Engineer: How can a helical minibinder grip a site that mixes acidic side chains, which favor water, with a loop presenting proline and tyrosine rings? The target is a polymerase beta nucleotidyltransferase domain-containing protein from Eubacteriales.

Target: MLDDEEWKPMAADQNTREVLTDLKKLLLPAISDRRVKVYLLGSWARGTEKKSSDIDIGIFHPASPGPEFFAQLRDLVEESTVPYRVDIIDLVHADPAFLEKVHKEGIVWSD

Starting binder, 78 residues: PSRAEIMRRRLRRLIRMIRELLREHVIDFRTARELLRKFNGIGFNEEKLDLMERYLEALLRQHARELRRRHGERGERQ

Backbone model:
Amino acid sequence: MLDDEEWKPMAADQNTREVLTDLKKLLLPAISDRRVKVYLLGSWARGTEKKSSDIDIGIFHPASPGPEFFAQLRDLVEESTVPYRVDIIDLVHADPAFLEKVHKEGIVWSD
Amino acid sequence: PSRAEIMRRRLRRLIRMIRELLREHVIDFRTARELLRKFNGIGFNEEKLDLMERYLEALLRQHARELRRRHGERGERQ
């Protein structure tokens, strides 16, 4: 209604969310199998992240690869310039309650 | 371990320290991004890494001392 008076840039939050674009550009090329689904999860997906919130990334790989696949993704992110900790989550082995949250709140990156 | 592997491990440790400092609100997002960009690329040498490591360790030690002062005194609120 009186937008001129209450306008404040959300620049700090918008600037921090630019890391999501960087992270997406880092991760998707490393996952060449088109059957793999990649989700942004957690507070960053809900838009409720705090300044110290970890970024949660869910991976649904239908071939159920061994731990080396996930270790390589974690190494890639660990060496990146993303200033937040990134948690890579294997969705194939996640419990049903967590999968329901992915369905409700997850943002698909792989499409 | 090769020299390259030693350098990689050292870089990872420094990156973790920067992330911890941001998580603990000792540095802000802009500072963390600027520090991390200094590690981007191959141009960073051991002398610069030594200086950065000492700087980050000093910040972490100062923060740890501050936390101990607050909490080691009977569980008082921050």

Analyst: All structures and outcomes here are computed predictions, with no binding measurements behind them.

Engineer: What does L22F do in the binder's first helix?

Analyst: L22 rests against target P83 and Y84. With the mutation, predicted affinity increases greatly, and it is kept. F22 meets the same pair, probably fitting their rings better with its flat face. Binder A32 also gains contact with P83, and binder R33 gains hydrogen bonds to target T81.

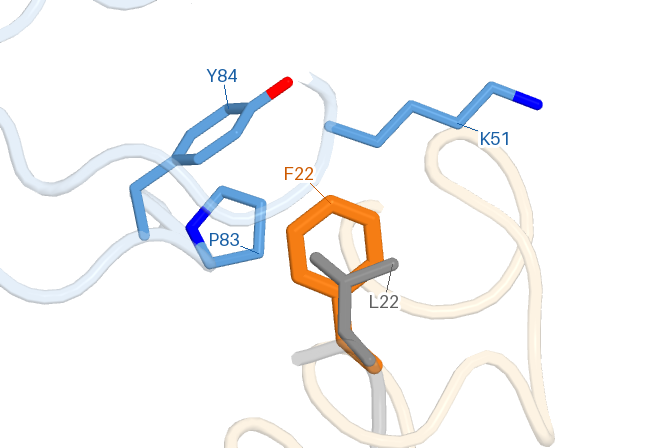
L22F beside target K51, P83 and Y84, with the old side chain gray, the new one orange and target residues blue. In every panel, a dashed line is a polar contact in that particular model; a bond that most other predictions lack is treated as absent in the text.

Engineer: And R16V, on the same helix?

Analyst: R16 forms a salt bridge with target E78. The variant underperforms in silico, so arginine stays. Valine only grazes E78, and binder R12 loses its bridge to target E79, suggesting poorer charge pairing.

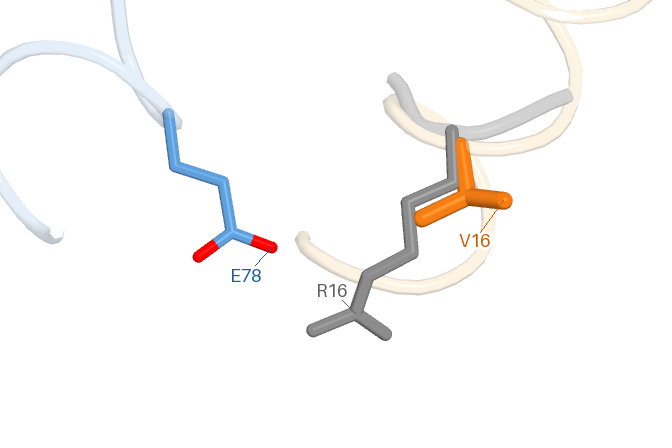
R16V beside target E78.

Engineer: What about I15H/R16L?

Analyst: I15 lightly brushes target E78 and E79, while R16 bridges to E78. Predicted binding is essentially unchanged, and neither mutation is kept. Both new residues just skim E78. The R16 bridge thus seems dispensable in some settings, though the contacts don't explain why this pair fares better than R16V.

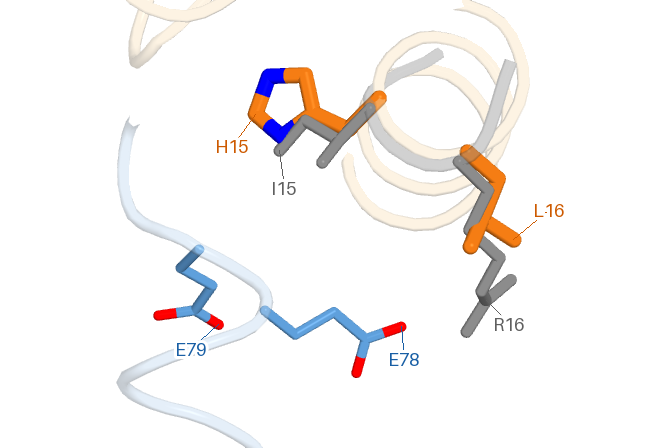
I15H/R16L beside target E78 and E79.

Engineer: How does I15R/H25G fare?

Analyst: I15 has only that light contact, and H25, in the binder's loop, leans on target K51. The pair is expected to enhance affinity and joins F22 in the best design so far. R15 lies against target E79, G25 hardly reaches K51, and binder R23 meets target S52, although binder R12 loses its bridges to target D75 and E79. Arginine may suit the acidic surface, or glycine may ease the turn; the round cannot separate them.

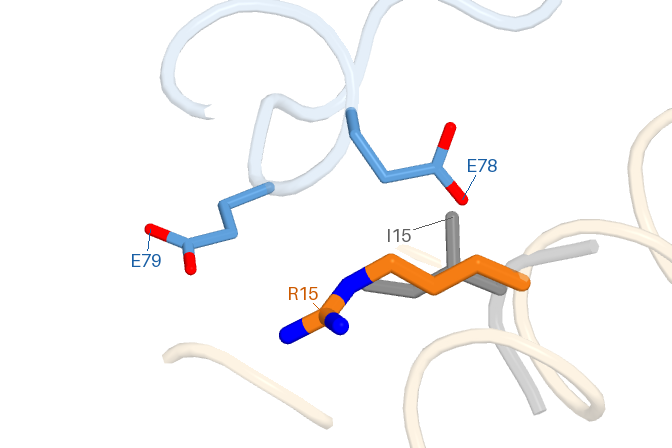
I15R beside target E78 and E79.

Engineer: What happens with R30K, in the second helix?

Analyst: R30 has no stable contact with the target. Predicted binding stays about level, and R30 remains. Lysine finds no lasting partner either and preserves the charge, which probably explains the indifference.

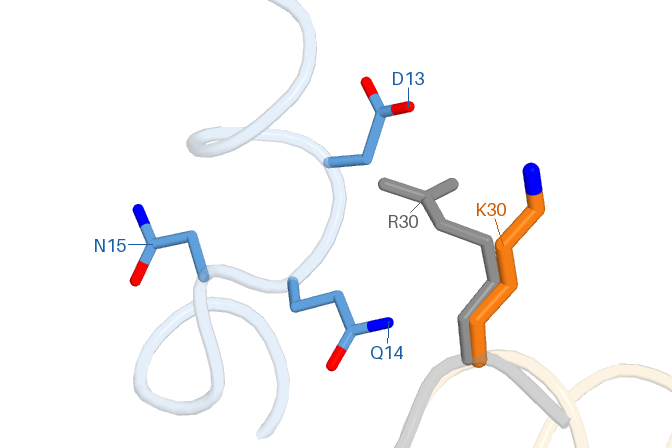
R30K with target D13, Q14 and N15.

Engineer: And R19E/F29R, one on each helix?

Analyst: R19 hydrogen-bonds to the target backbone at E78, S80 and V82, bridges to E78 and touches P83. F29 nestles among target N15, T16, V19, P83 and Y84. Predicted affinity decreases sharply, and the pair is dropped. The variant cannot be placed reliably, so its contacts are unknown. Plausibly, glutamate repels E78 and cannot donate those hydrogen bonds, while arginine brings charge into a largely nonpolar patch.

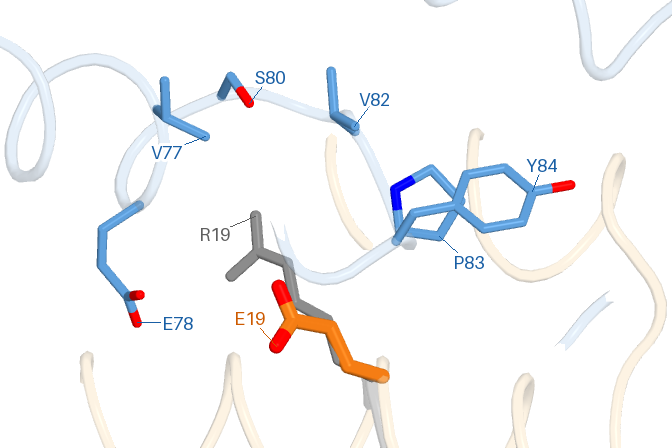
R19E, overlaid on the earlier design's pose, with target V77, E78, S80, V82, P83 and Y84.

Engineer: What does L36Y do?

Analyst: L36, in the second helix, sits against target T81 and P83. The mutation is predicted to weaken binding greatly, so leucine stays. Tyrosine touches the same residues, but binder R19 loses its hydrogen bond to the target's S80 backbone, and binder R33 leaves P83 while gaining a bridge to target E18. The larger ring may crowd the loop and displace its neighbors.

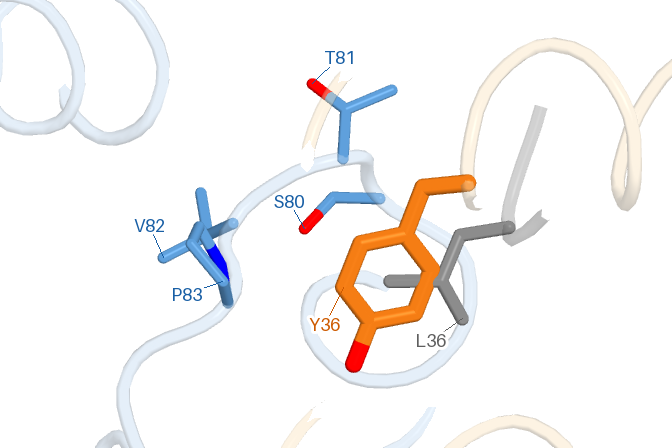
L36Y beside target S80, T81, V82 and P83.

Engineer: How about R15V/L36I?

Analyst: R15 contacts target E79, and L36 covers target T81 and P83. Predicted binding is reduced, and neither is retained. I36 keeps both partners, but V15 has no steady one, and binder A32 loses P83. Either the shorter, uncharged residue at 15 or isoleucine's different branching could be responsible.

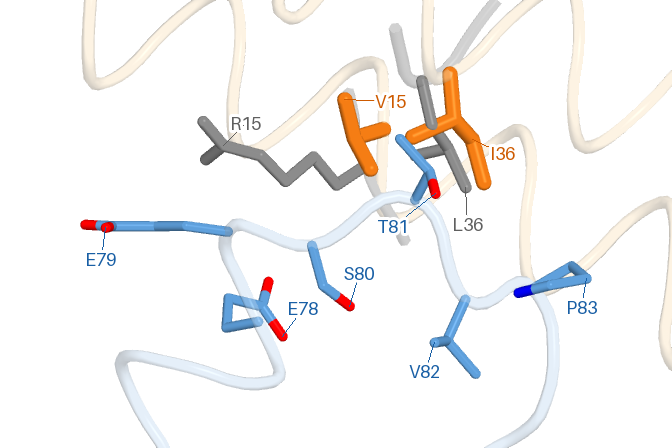
R15V/L36I with target E78, E79, S80, T81, V82 and P83.

Engineer: What comes of F22Q?

Analyst: In the best design so far, F22 lies against target K51, P83 and Y84. Glutamine is expected to reduce affinity and is set aside. It hydrogen-bonds to the K51 backbone and still touches Y84, but loses P83, while binder R19 loses its bridge to target E78. The new bond apparently cannot replace the ring's packing.

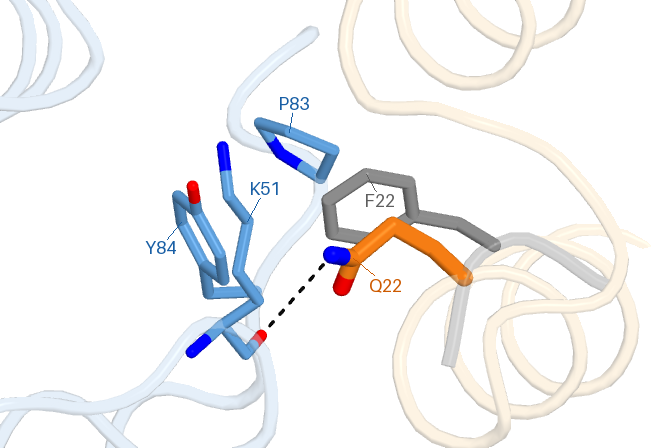
F22Q beside target K51, P83 and Y84.

Engineer: And F22H?

Analyst: Starting from the same F22 contacts, predicted affinity is about the same, and phenylalanine stays. Histidine holds target P83 and Y84, and binder R33 gains a bridge to target E18. Taken with leucine and glutamine, this suggests that a flat ring matters more here than hydrophobicity alone.

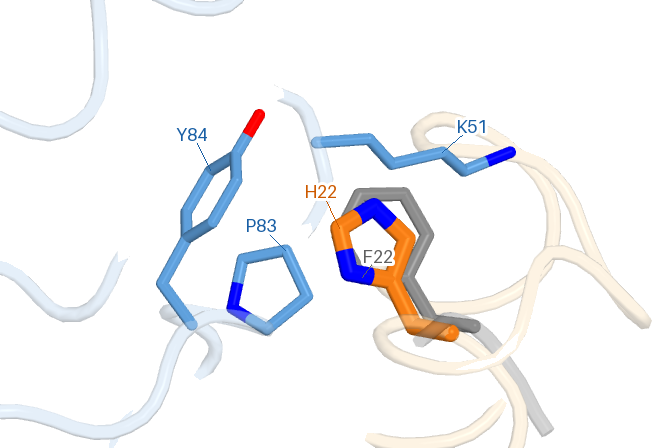
F22H beside target K51, P83 and Y84.

Engineer: Where does R19T/F29L land?

Analyst: R19 engages the target's E78 side chain and nearby backbone, and F29 covers the patch around target V19 and Y84. This variant underperforms badly in silico and is discarded. T19 keeps only target P83, L29 keeps the patch except target T16, and binder R33 lets go of target T81. Threonine is probably too short for arginine's hydrogen bonds, though losing the phenyl ring may also contribute.

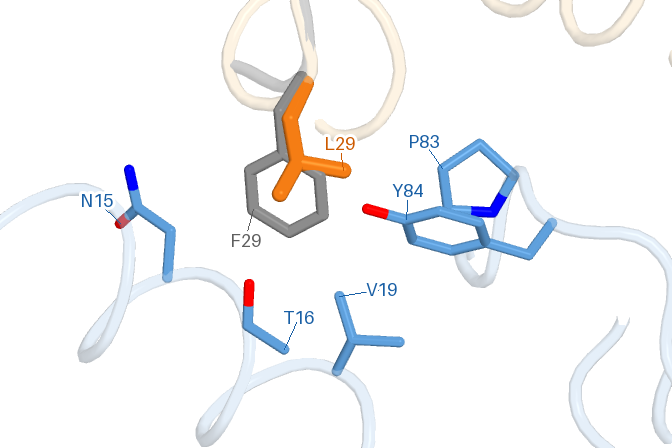
F29L among target N15, T16, V19, P83 and Y84.

Engineer: What about F39V/N40H, farther along the second helix?

Analyst: F39 has no persistent target contact, and N40 only brushes target E79 and T81. The pair outperforms the best design so far in silico, and both are carried forward. Neither new residue steadily touches the target, so the contacts offer no direct explanation. Binder R12 gains a bridge to target E78 as binder R16 loses its own, and binder R15 bonds to the E78 backbone, perhaps reflecting a small shift of the helices.

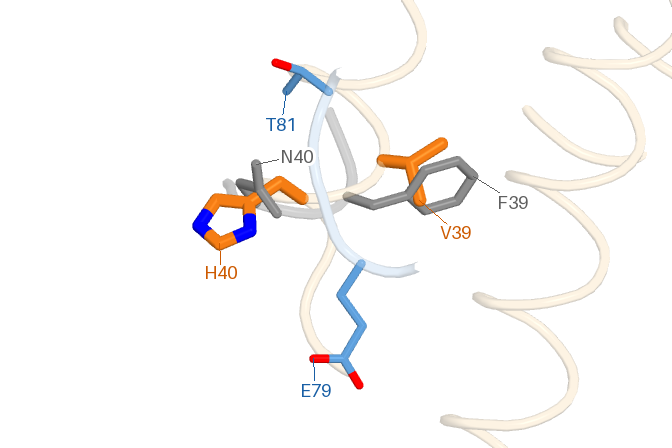
F39V/N40H with target E79 and T81.

Engineer: How does R12I/R33Y compare?

Analyst: R12 now bridges to target E78. R33 bridges to target E18 and D22, hydrogen-bonds to the side chain and backbone of target T81, and touches target P83. Predicted affinity decreases, so both arginines stay. I12 still rests on E78 and Y33 on T81, but those polar bonds vanish, as does binder R19's bridge to E78. Lost charge pairing at either position is a likely cause.

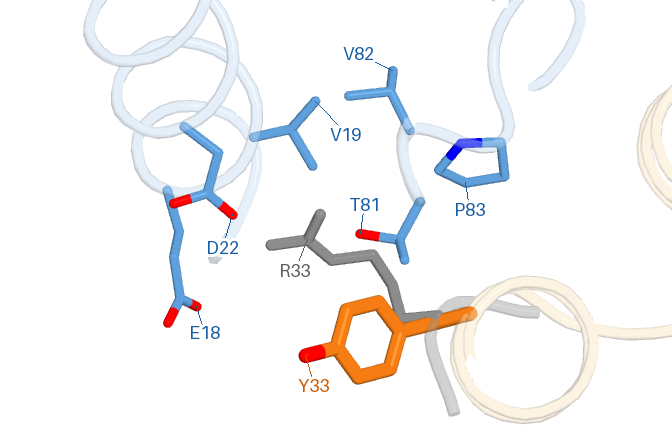
R33Y with target E18, V19, D22, T81, V82 and P83.

Engineer: And R15Y/R33T?

Analyst: R15 engages target E78 through both charge and backbone and touches target E79, while R33 links target E18, D22 and T81. The pair is predicted to weaken binding and is not kept. Y15 lies on E78 and E79 without polar bonds, and T33 reaches only target P83. Binder R16 regains its E78 bridge as binder R19 loses its own. Packing alone seems a poor substitute, though the cost cannot be assigned to one mutation.

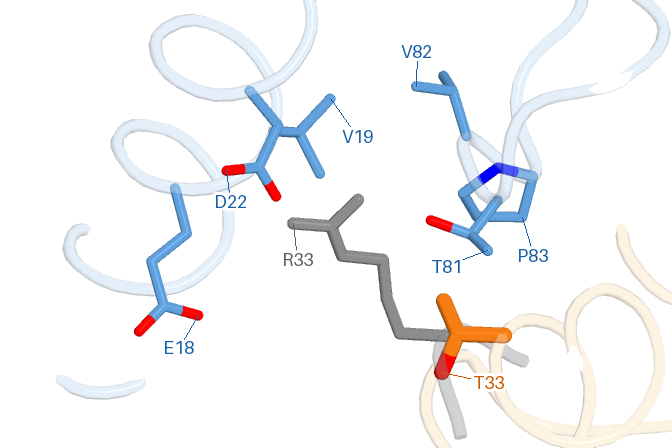
R33T with target E18, V19, D22, T81, V82 and P83.

Engineer: What does R33N/L36G give?

Analyst: R33 holds that same polar network, and L36 sits on target T81 and P83. Predicted binding is greatly reduced, and the design stays as it is. No dependable bound arrangement emerges. Asparagine lacks arginine's reach and charge, while glycine removes a packing surface and may loosen the helix, so both could contribute.

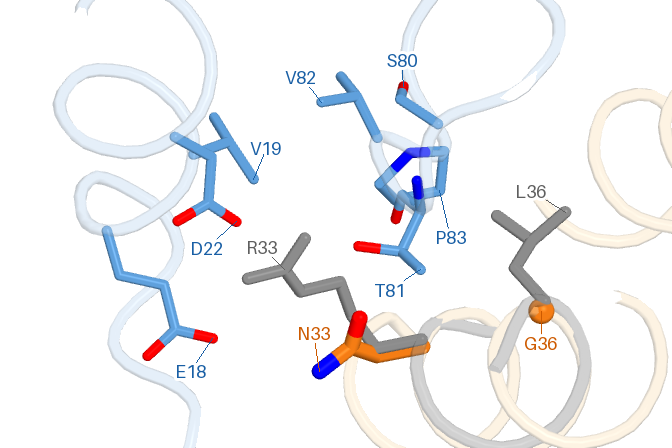
R33N/L36G, overlaid on the earlier design's pose, with target E18, V19, D22 and S80 through P83.

Engineer: And F22L/R33N?

Analyst: F22 rests on target P83 and Y84, and R33 spans target E18, D22 and T81. The combination is expected to reduce affinity steeply and is dropped. L22 keeps both partners, but N33 retains only a hydrogen bond to the T81 backbone, and binder A32 loses P83. This fits the earlier preference for a ring at 22, probably compounded by the missing salt bridges.

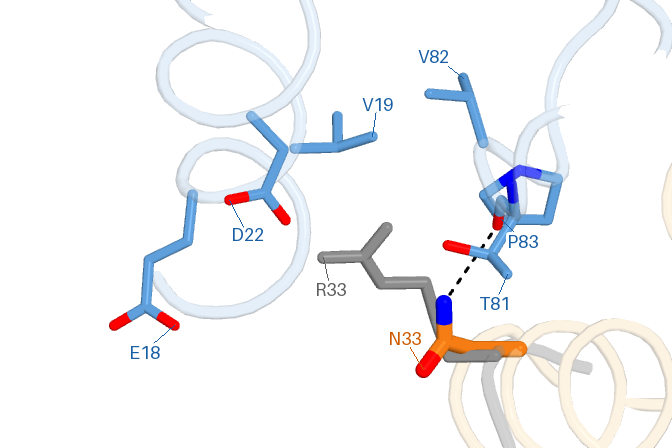
R33N with target E18, V19, D22, T81, V82 and P83.

Engineer: Which design ranks best overall?

Analyst: The one carrying I15R/L22F/H25G/F39V/N40H, whose predicted binding is far stronger than the start's, with a confidently modelled interface.

Its sequence: PSRAEIMRRRLRRLRRMIRELFREGVIDFRTARELLRKVHGIGFNEEKLDLMERYLEALLRQHARELRRRHGERGERQ

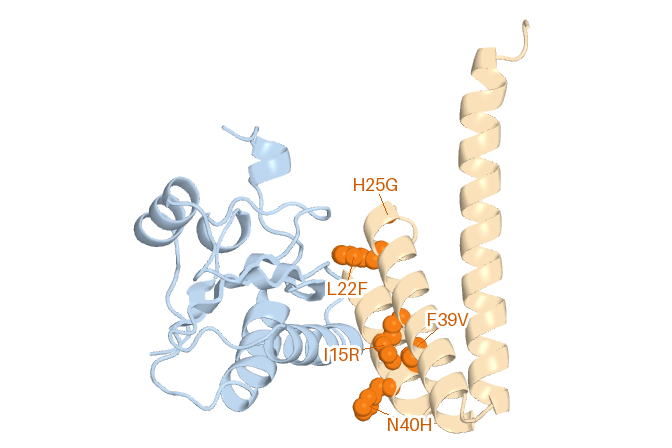
The final complex, with the target pale blue, the binder pale orange and side chains that differ from the start as orange spheres.

Engineer: So what does this target want from a binder?

Analyst: The predictions favor close packing around target P83 and Y84: a flat ring at binder position 22, leucine rather than a bulky ring at 36, and probably phenylalanine at 29. Around that core they favor long, positive hydrogen-bond donors. Binder R19 reaches the target backbone at E78, S80 and V82, binder R33 joins target E18, D22 and T81, and binder R12 and R15 add support at E78. The evidence for positions 12, 15, 19, 29 and 33 comes from paired mutations, so their individual shares remain uncertain.

Binder position 30 tolerates lysine, and G25, V39 and H40 belong to favored combinations despite little target contact. The predictions argue against glutamine at 22, valine at 16, tyrosine at 36, and combinations that strip the charge and reach from 19 or 33.